Mutations in an antibody Fv modelled against a LytR/CpsA/Psr regulator domain

The target was a LytR/CpsA/Psr regulator C-terminal domain-containing protein from unclassified Gemmatimonadota.

Target sequence: MPGEGRDGGPRVTVEVLNASGKPGLAKIATRLLRRAGIDVLTFRNAPDSVGALDSTRILVRRGGSPVGERIRKALGTGRVAVEPDARRLLDASVLLGADFAPPRLEFHP

Starting heavy (HC) and light (LC) chains, each numbered sequentially: VH: QVQLQQSGAELVKPGASVKLSCKASGYNIKLLNIQWVKQRPGQGLEWIGEIYFRSGYTNYNQKFKGKATLTVDTSSSTAYMQLSSLTSEDSAVYYCANLNNNKSYWGQGTTLTVSS VL: DVVMTQTPLSLPVSLGDQASISCRSSQSLLDSYGTNYLHWYLQKPGQSPKLLIYKASKRASGVPDRFSGSGSGTDFTLKISRVEAEDLGVYFCSQVIDVLITFGGGTKLEIK

Computed backbone of the complex, before any changes:
Amino acid sequence: MPGEGRDGGPRVTVEVLNASGKPGLAKIATRLLRRAGIDVLTFRNAPDSVGALDSTRILVRRGGSPVGERIRKALGTGRVAVEPDARRLLDASVLLGADFAPPRLEFHP
Amino acid sequence: QVQLQQSGAELVKPGASVKLSCKASGYNIKLLNIQWVKQRPGQGLEWIGEIYFRSGYTNYNQKFKGKATLTVDTSSSTAYMQLSSLTSEDSAVYYCANLNNNKSYWGQGTTLTVSS
Amino acid sequence: DVVMTQTPLSLPVSLGDQASISCRSSQSLLDSYGTNYLHWYLQKPGQSPKLLIYKASKRASGVPDRFSGSGSGTDFTLKISRVEAEDLGVYFCSQVIDVLITFGGGTKLEIK
């Protein structure tokens, strides 16, 4: 099992699946989520069976809506749904849709 | 759907800089990313990088870091690529594009000639 | 970087012939779900490139069924079953697994 996060609380662990049709978006979203302290375990393109999504979906696999809302805040878009699946051994699946565009990364002098 | 209109041909001297433009229409600009591609005469295509209109977020091919600078002006729906310290190796047709996994949209290309 | 190698560089054909173009990648383009992230473009003389085949074998909108793509992993083929005059141009393969896109060197299809 992944250890606790830096602040001593439980880590939020996710997978990121690119269903947007835009090349490389899972890697970009992963960088964004990791900067927000979210532990991305895997990132890849979604299977073709998912199809192209217009809207990003955040599927909470363990825990409740607060986990999903943290992820949504970090991404800047998405709909949270609680769809438990203990077999995945992670807190959420992020299915990136066409509505995701990376925000500007903050600069700190 | 996405239409990309590029600026006209450029003739410039070595050592100068040039700024090429790509005006986008027919799509929600805040969701659009613009990719830039170089094609030298009789040669293949080289991906330079991409930029997102929403935030100015960029990714560059390492080969073009320091050569190309990508920017956007959301108010005019225009993406820009500046090429610096020009040499004859920079003479090419430059395309802006939106390249998705099942669709592609390309500008008409801008010919850049670097000549002493 | 993923290196894309196309053969042949030039392919002269007569109208009505079958044409075959090969593309090889330096690493596998097959994902864990069985999808190959290999695309084919056609650039007609004086025009911008246009997407022809995506994900190795799927025809883009408006592409005639005489065009077909096949292959998996590192080896891919584009076939034209009966070449027409409008098929003249340069064919490029590309990989799009990641953010960095790389292209093959191109194959010029020439009508005799």
């Amino acid at each position: 099992m992944p250890g606790e996060g830096r602040d001593g609380g439980p880590r939020v662990t996710v997978e990121v699946l690119n269903a947007s049709g835009k090349p490389g978006l899972a890697k970009i979203a992963t960088r964004l989520l990791r900067r927000a302290g979210i532990d991305v375990l895997t990132f890849r393109n979604a299977p073709d069976s998912v199809g192209a999504l217009d809207s990003t979906r955040i599927l909470v696999r363990r825990g409740g809506s607060p986990v999903g809302e943290r992820i949504r805040k970090a991404l800047g878009t998405g709909r949270v749904a609680v769809e438990p699946d203990a077999r995945r051994l992670l807190d959420a699946s992020v299915l990136l849709g066409a509505d995701f565009a990376p925000p500007r990364l903050e600069f700190h002098p | 759907q996405v239409q990309l209109q590029q600026s006209g041909a450029e003739l410039v001297k070595p050592g100068a800089s040039v700024k090429l433009s790509c005006k986008a229409s027919g799509y929600n600009i805040k969701l659009l990313n613009i990719q830039w591609v170089k094609q030298r005469p009789g040669q293949g295509l080289e991906w330079i990088g991409e930029i997102y209109f929403r935030s100015g977020y960029t990714n560059y091919n390492q080969k073009f870091k320091g050569k190309a600078t990508l920017t956007v002006d959301t108010s005019s729906s225009t993406a820009y690529m500046q090429l610096s310290s020009l040499t004859s190796e920079d003479s090419a047709v430059y395309y802006c594009a939106n390249l998705n996994n099942n669709k592609s949209y390309w500008g008409q290309g801008t010919t850049l000639t670097v000549s002493s | 970087d993923v290196v894309m190698t196309q053969t042949p560089l030039s392919l002269p054909v007569s109208l009505g012939d079958q044409a075959s173009i090969s593309c090889r990648s330096s690493q596998s383009l097959l994902d864990s779900y069985g999808t190959n992230y290999l695309h084919w473009y056609l650039q007609k003389p004086g025009q911008s490139p246009k997407l022809l085949i995506y994900k190795a074998s799927k025809r883009a909108s408006g592409v005639p069924d005489r065009f077909s793509g096949s292959g998996s992993g590192t080896d891919f083929t584009l076939k034209i079953s009966r070449v027409e005059a409008e098929d003249l141009g340069v064919y490029f393969c590309s990989q799009v697994i990641d953010v960095l896109i790389t292209f093959g060197g191109g194959t010029k299809l020439e009508i005799k």

All structures and effects reported here were computed, not measured.

1. HC Asn101 to Trp altered a CDR-H3 residue that lay against target Gly21, hydrogen bonded backbone to backbone. The variant was predicted to bind better and became the baseline. Tryptophan kept that bond and also reached target Asn18, Pro23 and Asn45, while LC Ile97 gained a backbone hydrogen bond to Asn45. The broad indole ring probably covered surface that asparagine could not.

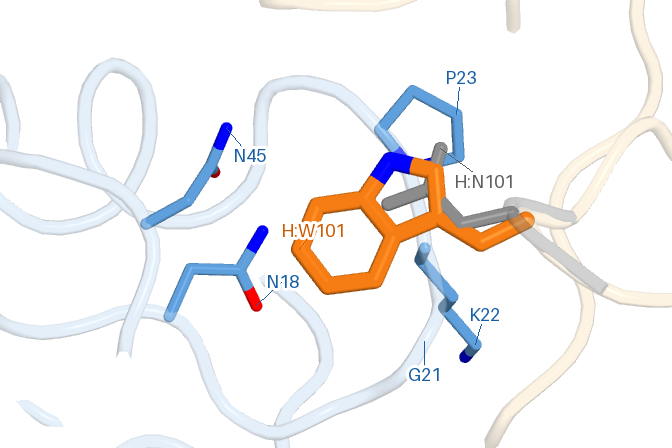
HC Asn101 to Trp beside target Asn18, Gly21, Pro23 and Asn45, with the old side chain gray, the new one orange and target residues blue. Dashes in these pictures mark polar contacts in a single prediction; the description keeps to bonds found in a majority of the models.

2. HC Tyr57 to Leu replaced a CDR-H2 ring that contacted target Ile28 and Pro102 and hydrogen bonded to Arg31. The mutation was neutral for predicted binding and was not retained. Leucine kept only the Pro102 contact, suggesting that the ring and its hydroxyl were dispensable.

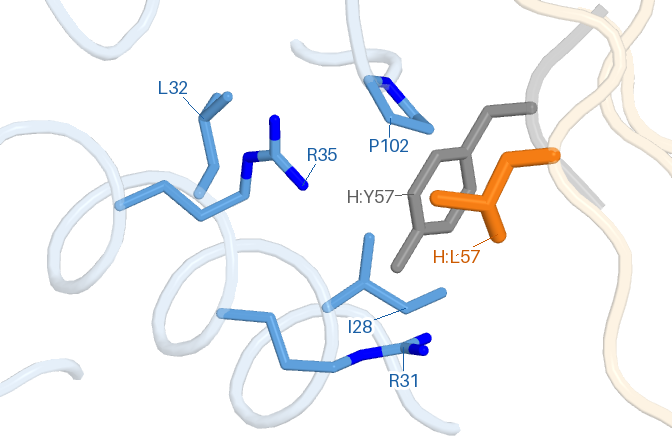
HC Tyr57 to Leu near target Ile28, Arg31 and Pro102.

3. HC Tyr52 to Ala shortened a CDR-H2 side chain that rested on target Leu25, Ile28, Ala101 and Pro102. With alanine, modelled binding weakened sharply. The residue lost stable contact, the pose shifted, and hydrogen bonds to target Arg31 and Asn45 disappeared. Tyrosine probably anchored the antibody on a nonpolar patch too wide for a methyl group.

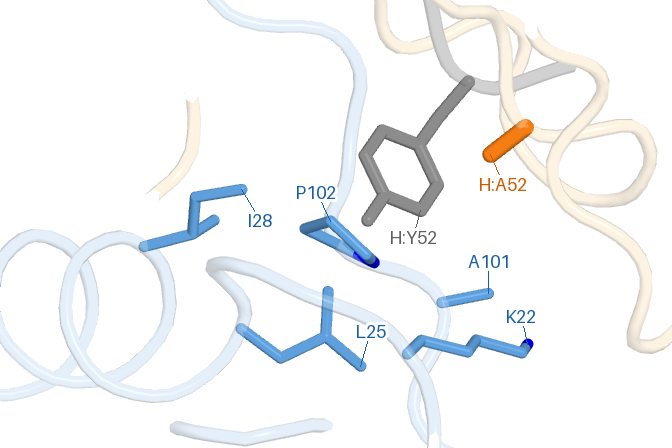
HC Tyr52 to Ala with target Leu25, Ile28, Ala101 and Pro102.

4. LC Thr35 to Ser removed a methyl group from a CDR-L1 residue that grazed target Asp48. Predicted affinity was reduced. Serine formed a hydrogen bond to Asp48, but the LC Ile97 bond to target Asn45 was lost, as was some packing on target Leu25 and Ile28. These losses apparently outweighed the new bond.

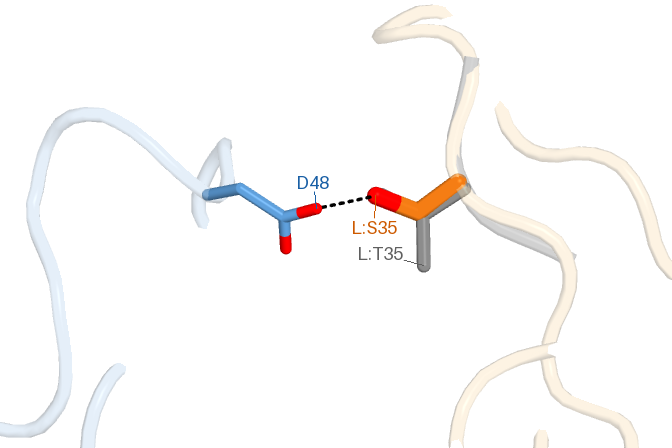
LC Thr35 to Ser beside target Asp48.

5. LC Val96 to Gln changed a CDR-L3 residue that made only marginal contact with target Pro23 in the baseline. The mutation improved computed binding and was carried forward. Glutamine settled against Pro23, probably through its greater reach, and HC Trp101 exchanged its contact with target Asn18 for one with Lys22.

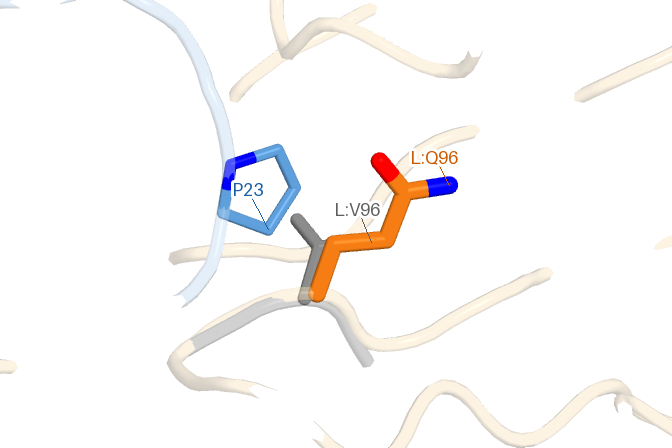
LC Val96 to Gln beside target Pro23.

6. HC Lys30 to Asn removed a charge from CDR-H1, where lysine only brushed target Ala101. Given asparagine, the antibody was expected to bind no differently, and the baseline stood. The new residue was equally peripheral, so the charge probably contributed little.

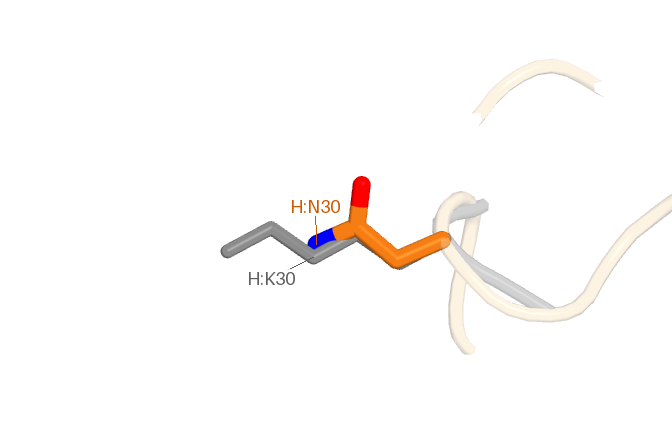
HC Lys30 to Asn, with no target residue close enough to be drawn.

7. HC Leu31 to Gly deleted a CDR-H1 side chain that leaned on target Asp99, at a position whose backbone hydrogen bonded to target Lys22. The variant was predicted to bind worse and was dropped. The backbone bond survived, but the Asp99 contact vanished and CDR-H2 lost interactions with target Ile28 and Arg31. Leucine may have both supplied packing and steadied a loop that glycine left more flexible.

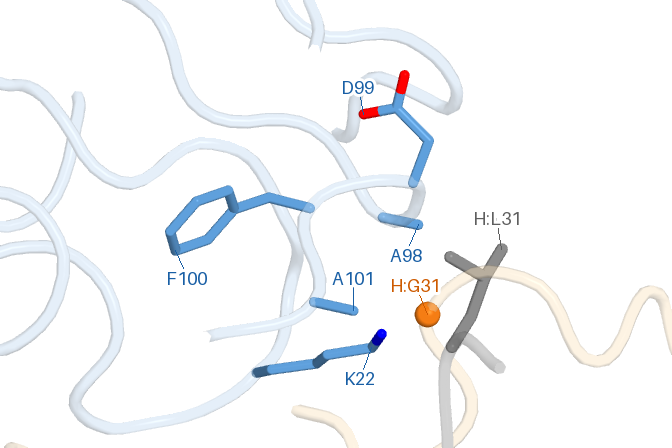
HC Leu31 to Gly near target Lys22, Ala98 and Asp99.

8. HC Trp101 to Ile returned to the CDR-H3 ring, which now spanned target Gly21, Lys22, Pro23 and Asn45. The mutation was a large downgrade to predicted binding. Like the original asparagine, isoleucine touched only Gly21 and kept the backbone bond, and LC Ile97 no longer bonded to target Asn45. The position therefore seemed to need a broad, flat side chain rather than hydrophobicity alone.

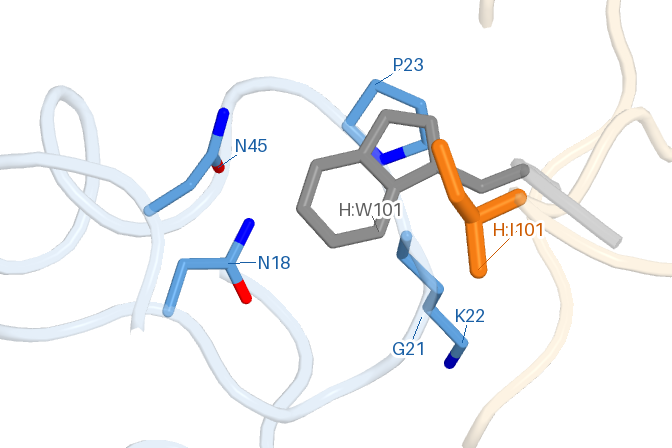
HC Trp101 to Ile with target Gly21, Lys22, Pro23 and Asn45.

9. LC Lys55 to Thr replaced a CDR-L2 residue that formed a salt bridge with target Asp48. With threonine, computed binding fell steeply. The short, neutral side chain made no lasting contact, and CDR-L3 lost some packing on target Lys27 and Ile28. Lysine's length and charge were probably needed even with LC Lys58 still paired to the same aspartate.

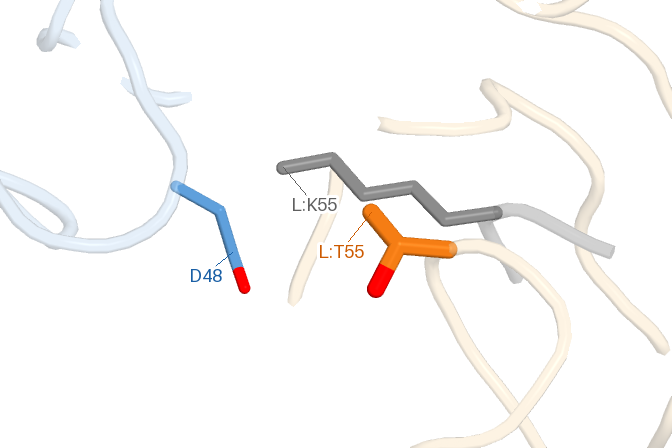
LC Lys55 to Thr near target Asp48.

10. LC Tyr37 to Val exchanged a CDR-L1 ring lying against target Asn45 for a small branched group. Predicted affinity was greatly reduced. The complex could not be modelled with confidence, so valine's contacts remained unknown. Loss of aromatic support for Asn45 was a plausible but uncertain cause.

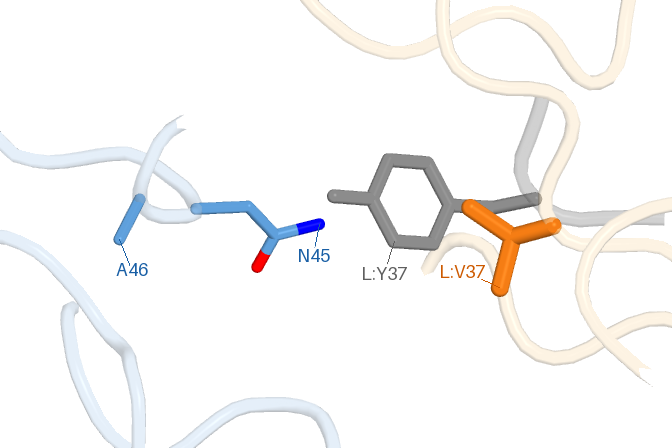
LC Tyr37 to Val near target Asn45 and Ala46.

11. HC Glu50 to Leu made a CDR-H2 position nonpolar where glutamate had scarcely reached target Ile28. The mutation severely impaired modelled binding. Leucine made no steady contact, and although LC Tyr37 gained a hydrogen bond to target Asn45, HC Tyr52 left target Leu25 and Ile28 and HC Tyr57 lost its bond to Arg31. Glutamate's own contact could not explain so large an effect; it may have positioned these tyrosines.

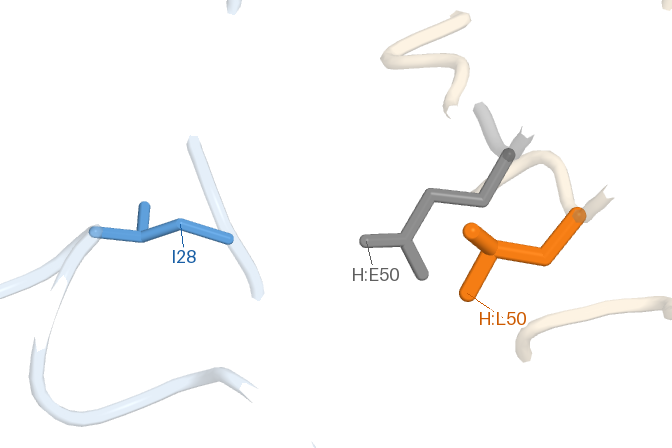
HC Glu50 to Leu near target Ile28.

12. HC Asn33 to Gln lengthened a CDR-H1 amide that lightly touched target Lys22. With this mutation the antibody was expected to bind about as before, and asparagine was kept. Glutamine's contact was just as faint, so the extra methylene apparently added nothing useful.

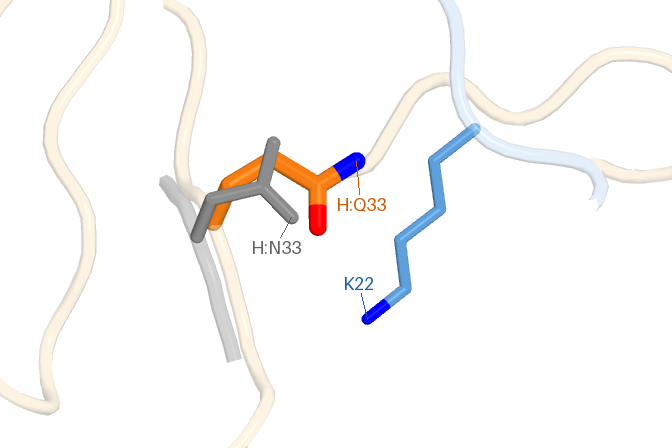
HC Asn33 to Gln near target Lys22.

13. HC Ser55 to Trp enlarged a CDR-H2 residue that hydrogen bonded to the backbone of target Pro102 and contacted Pro103 and Arg104. The variant was predicted to bind less well and was discarded. Tryptophan retained only the Pro103 contact, and HC Tyr52 lost target Ile28 and Ala101. A small hydroxyl probably suited this exposed backbone better than a bulky ring.

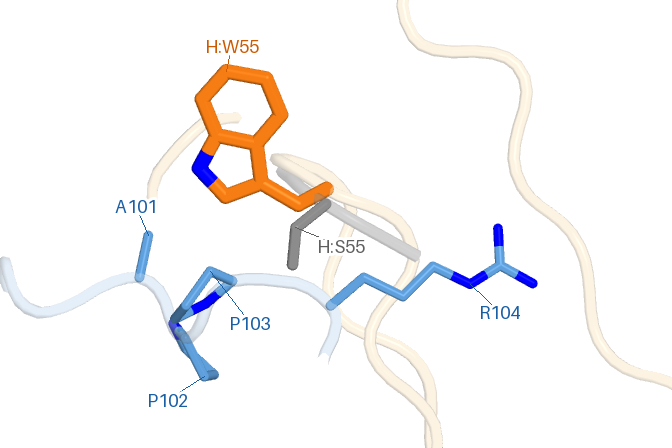
HC Ser55 to Trp with target Pro102, Pro103 and Arg104.

14. HC Asn100 to Leu altered a CDR-H3 residue that skimmed target Gly21, Lys22 and Pro23. The mutation was neutral for computed binding and was not adopted. Leucine packed against Lys22, but contact with that flexible side chain apparently brought little net benefit.

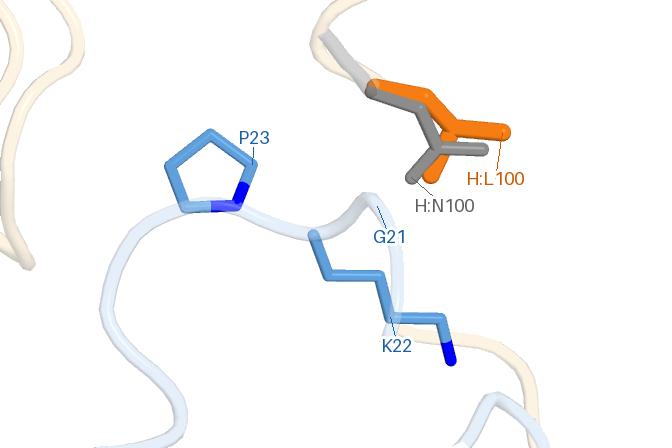
HC Asn100 to Leu beside target Gly21, Lys22 and Pro23.

15. LC Ile101 to Thr placed a smaller, polar residue in CDR-L3, where isoleucine had just reached target Pro23. With threonine, predicted binding weakened. The position lost contact, HC Trp101 withdrew from target Lys22, and CDR-H2 lost interactions with target Ile28 and Arg31. Isoleucine may have acted mainly by supporting the surrounding loops.

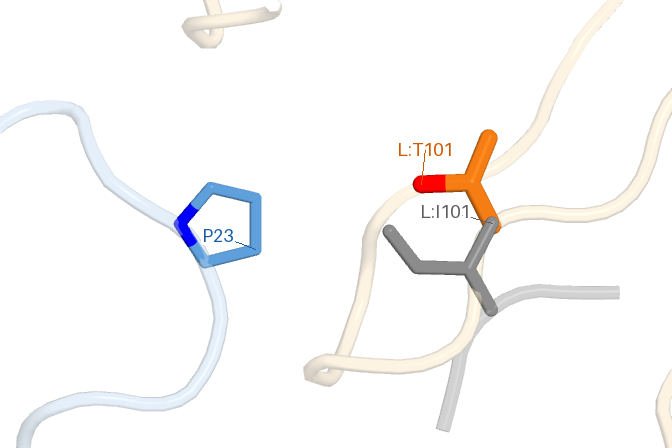
LC Ile101 to Thr near target Pro23.

The best design combined HC Asn101 to Trp with LC Val96 to Gln. It was predicted to bind far better than the starting antibody, and its interface was modelled with confidence.

Final sequences: VH: QVQLQQSGAELVKPGASVKLSCKASGYNIKLLNIQWVKQRPGQGLEWIGEIYFRSGYTNYNQKFKGKATLTVDTSSSTAYMQLSSLTSEDSAVYYCANLNWNKSYWGQGTTLTVSS VL: DVVMTQTPLSLPVSLGDQASISCRSSQSLLDSYGTNYLHWYLQKPGQSPKLLIYKASKRASGVPDRFSGSGSGTDFTLKISRVEAEDLGVYFCSQQIDVLITFGGGTKLEIK

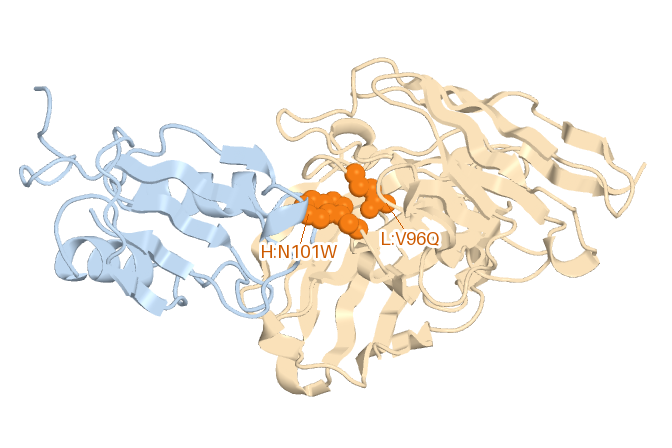
The final complex, with the target pale blue, the antibody pale orange and the side chains that differ from the start as orange spheres.

For this target, the predictions favored a broad aromatic ring at HC position 101 over target Gly21 to Pro23 and Asn45, with the reach of LC Gln96 alongside Pro23. They also favored the ring of HC Tyr52 on the nonpolar patch around target Leu25 and Ile28, the positive charge of LC Lys55 at target Asp48 and, with a less certain structural basis, the ring of LC Tyr37 at target Asn45. The small hydroxyl of HC Ser55 suited the target Pro102 backbone, and the bulk of HC Leu31 suited the surface by target Asp99.

HC positions 30, 33, 57 and 100 tolerated the substitutions tried, without gain. The predictions argued against shrinking the anchoring side chains, neutralizing LC Lys55 or crowding HC position 55. They also cautioned against treating light contact as freedom to mutate, since changes at HC Glu50, LC Thr35 and LC Ile101 each cost interactions elsewhere in the interface.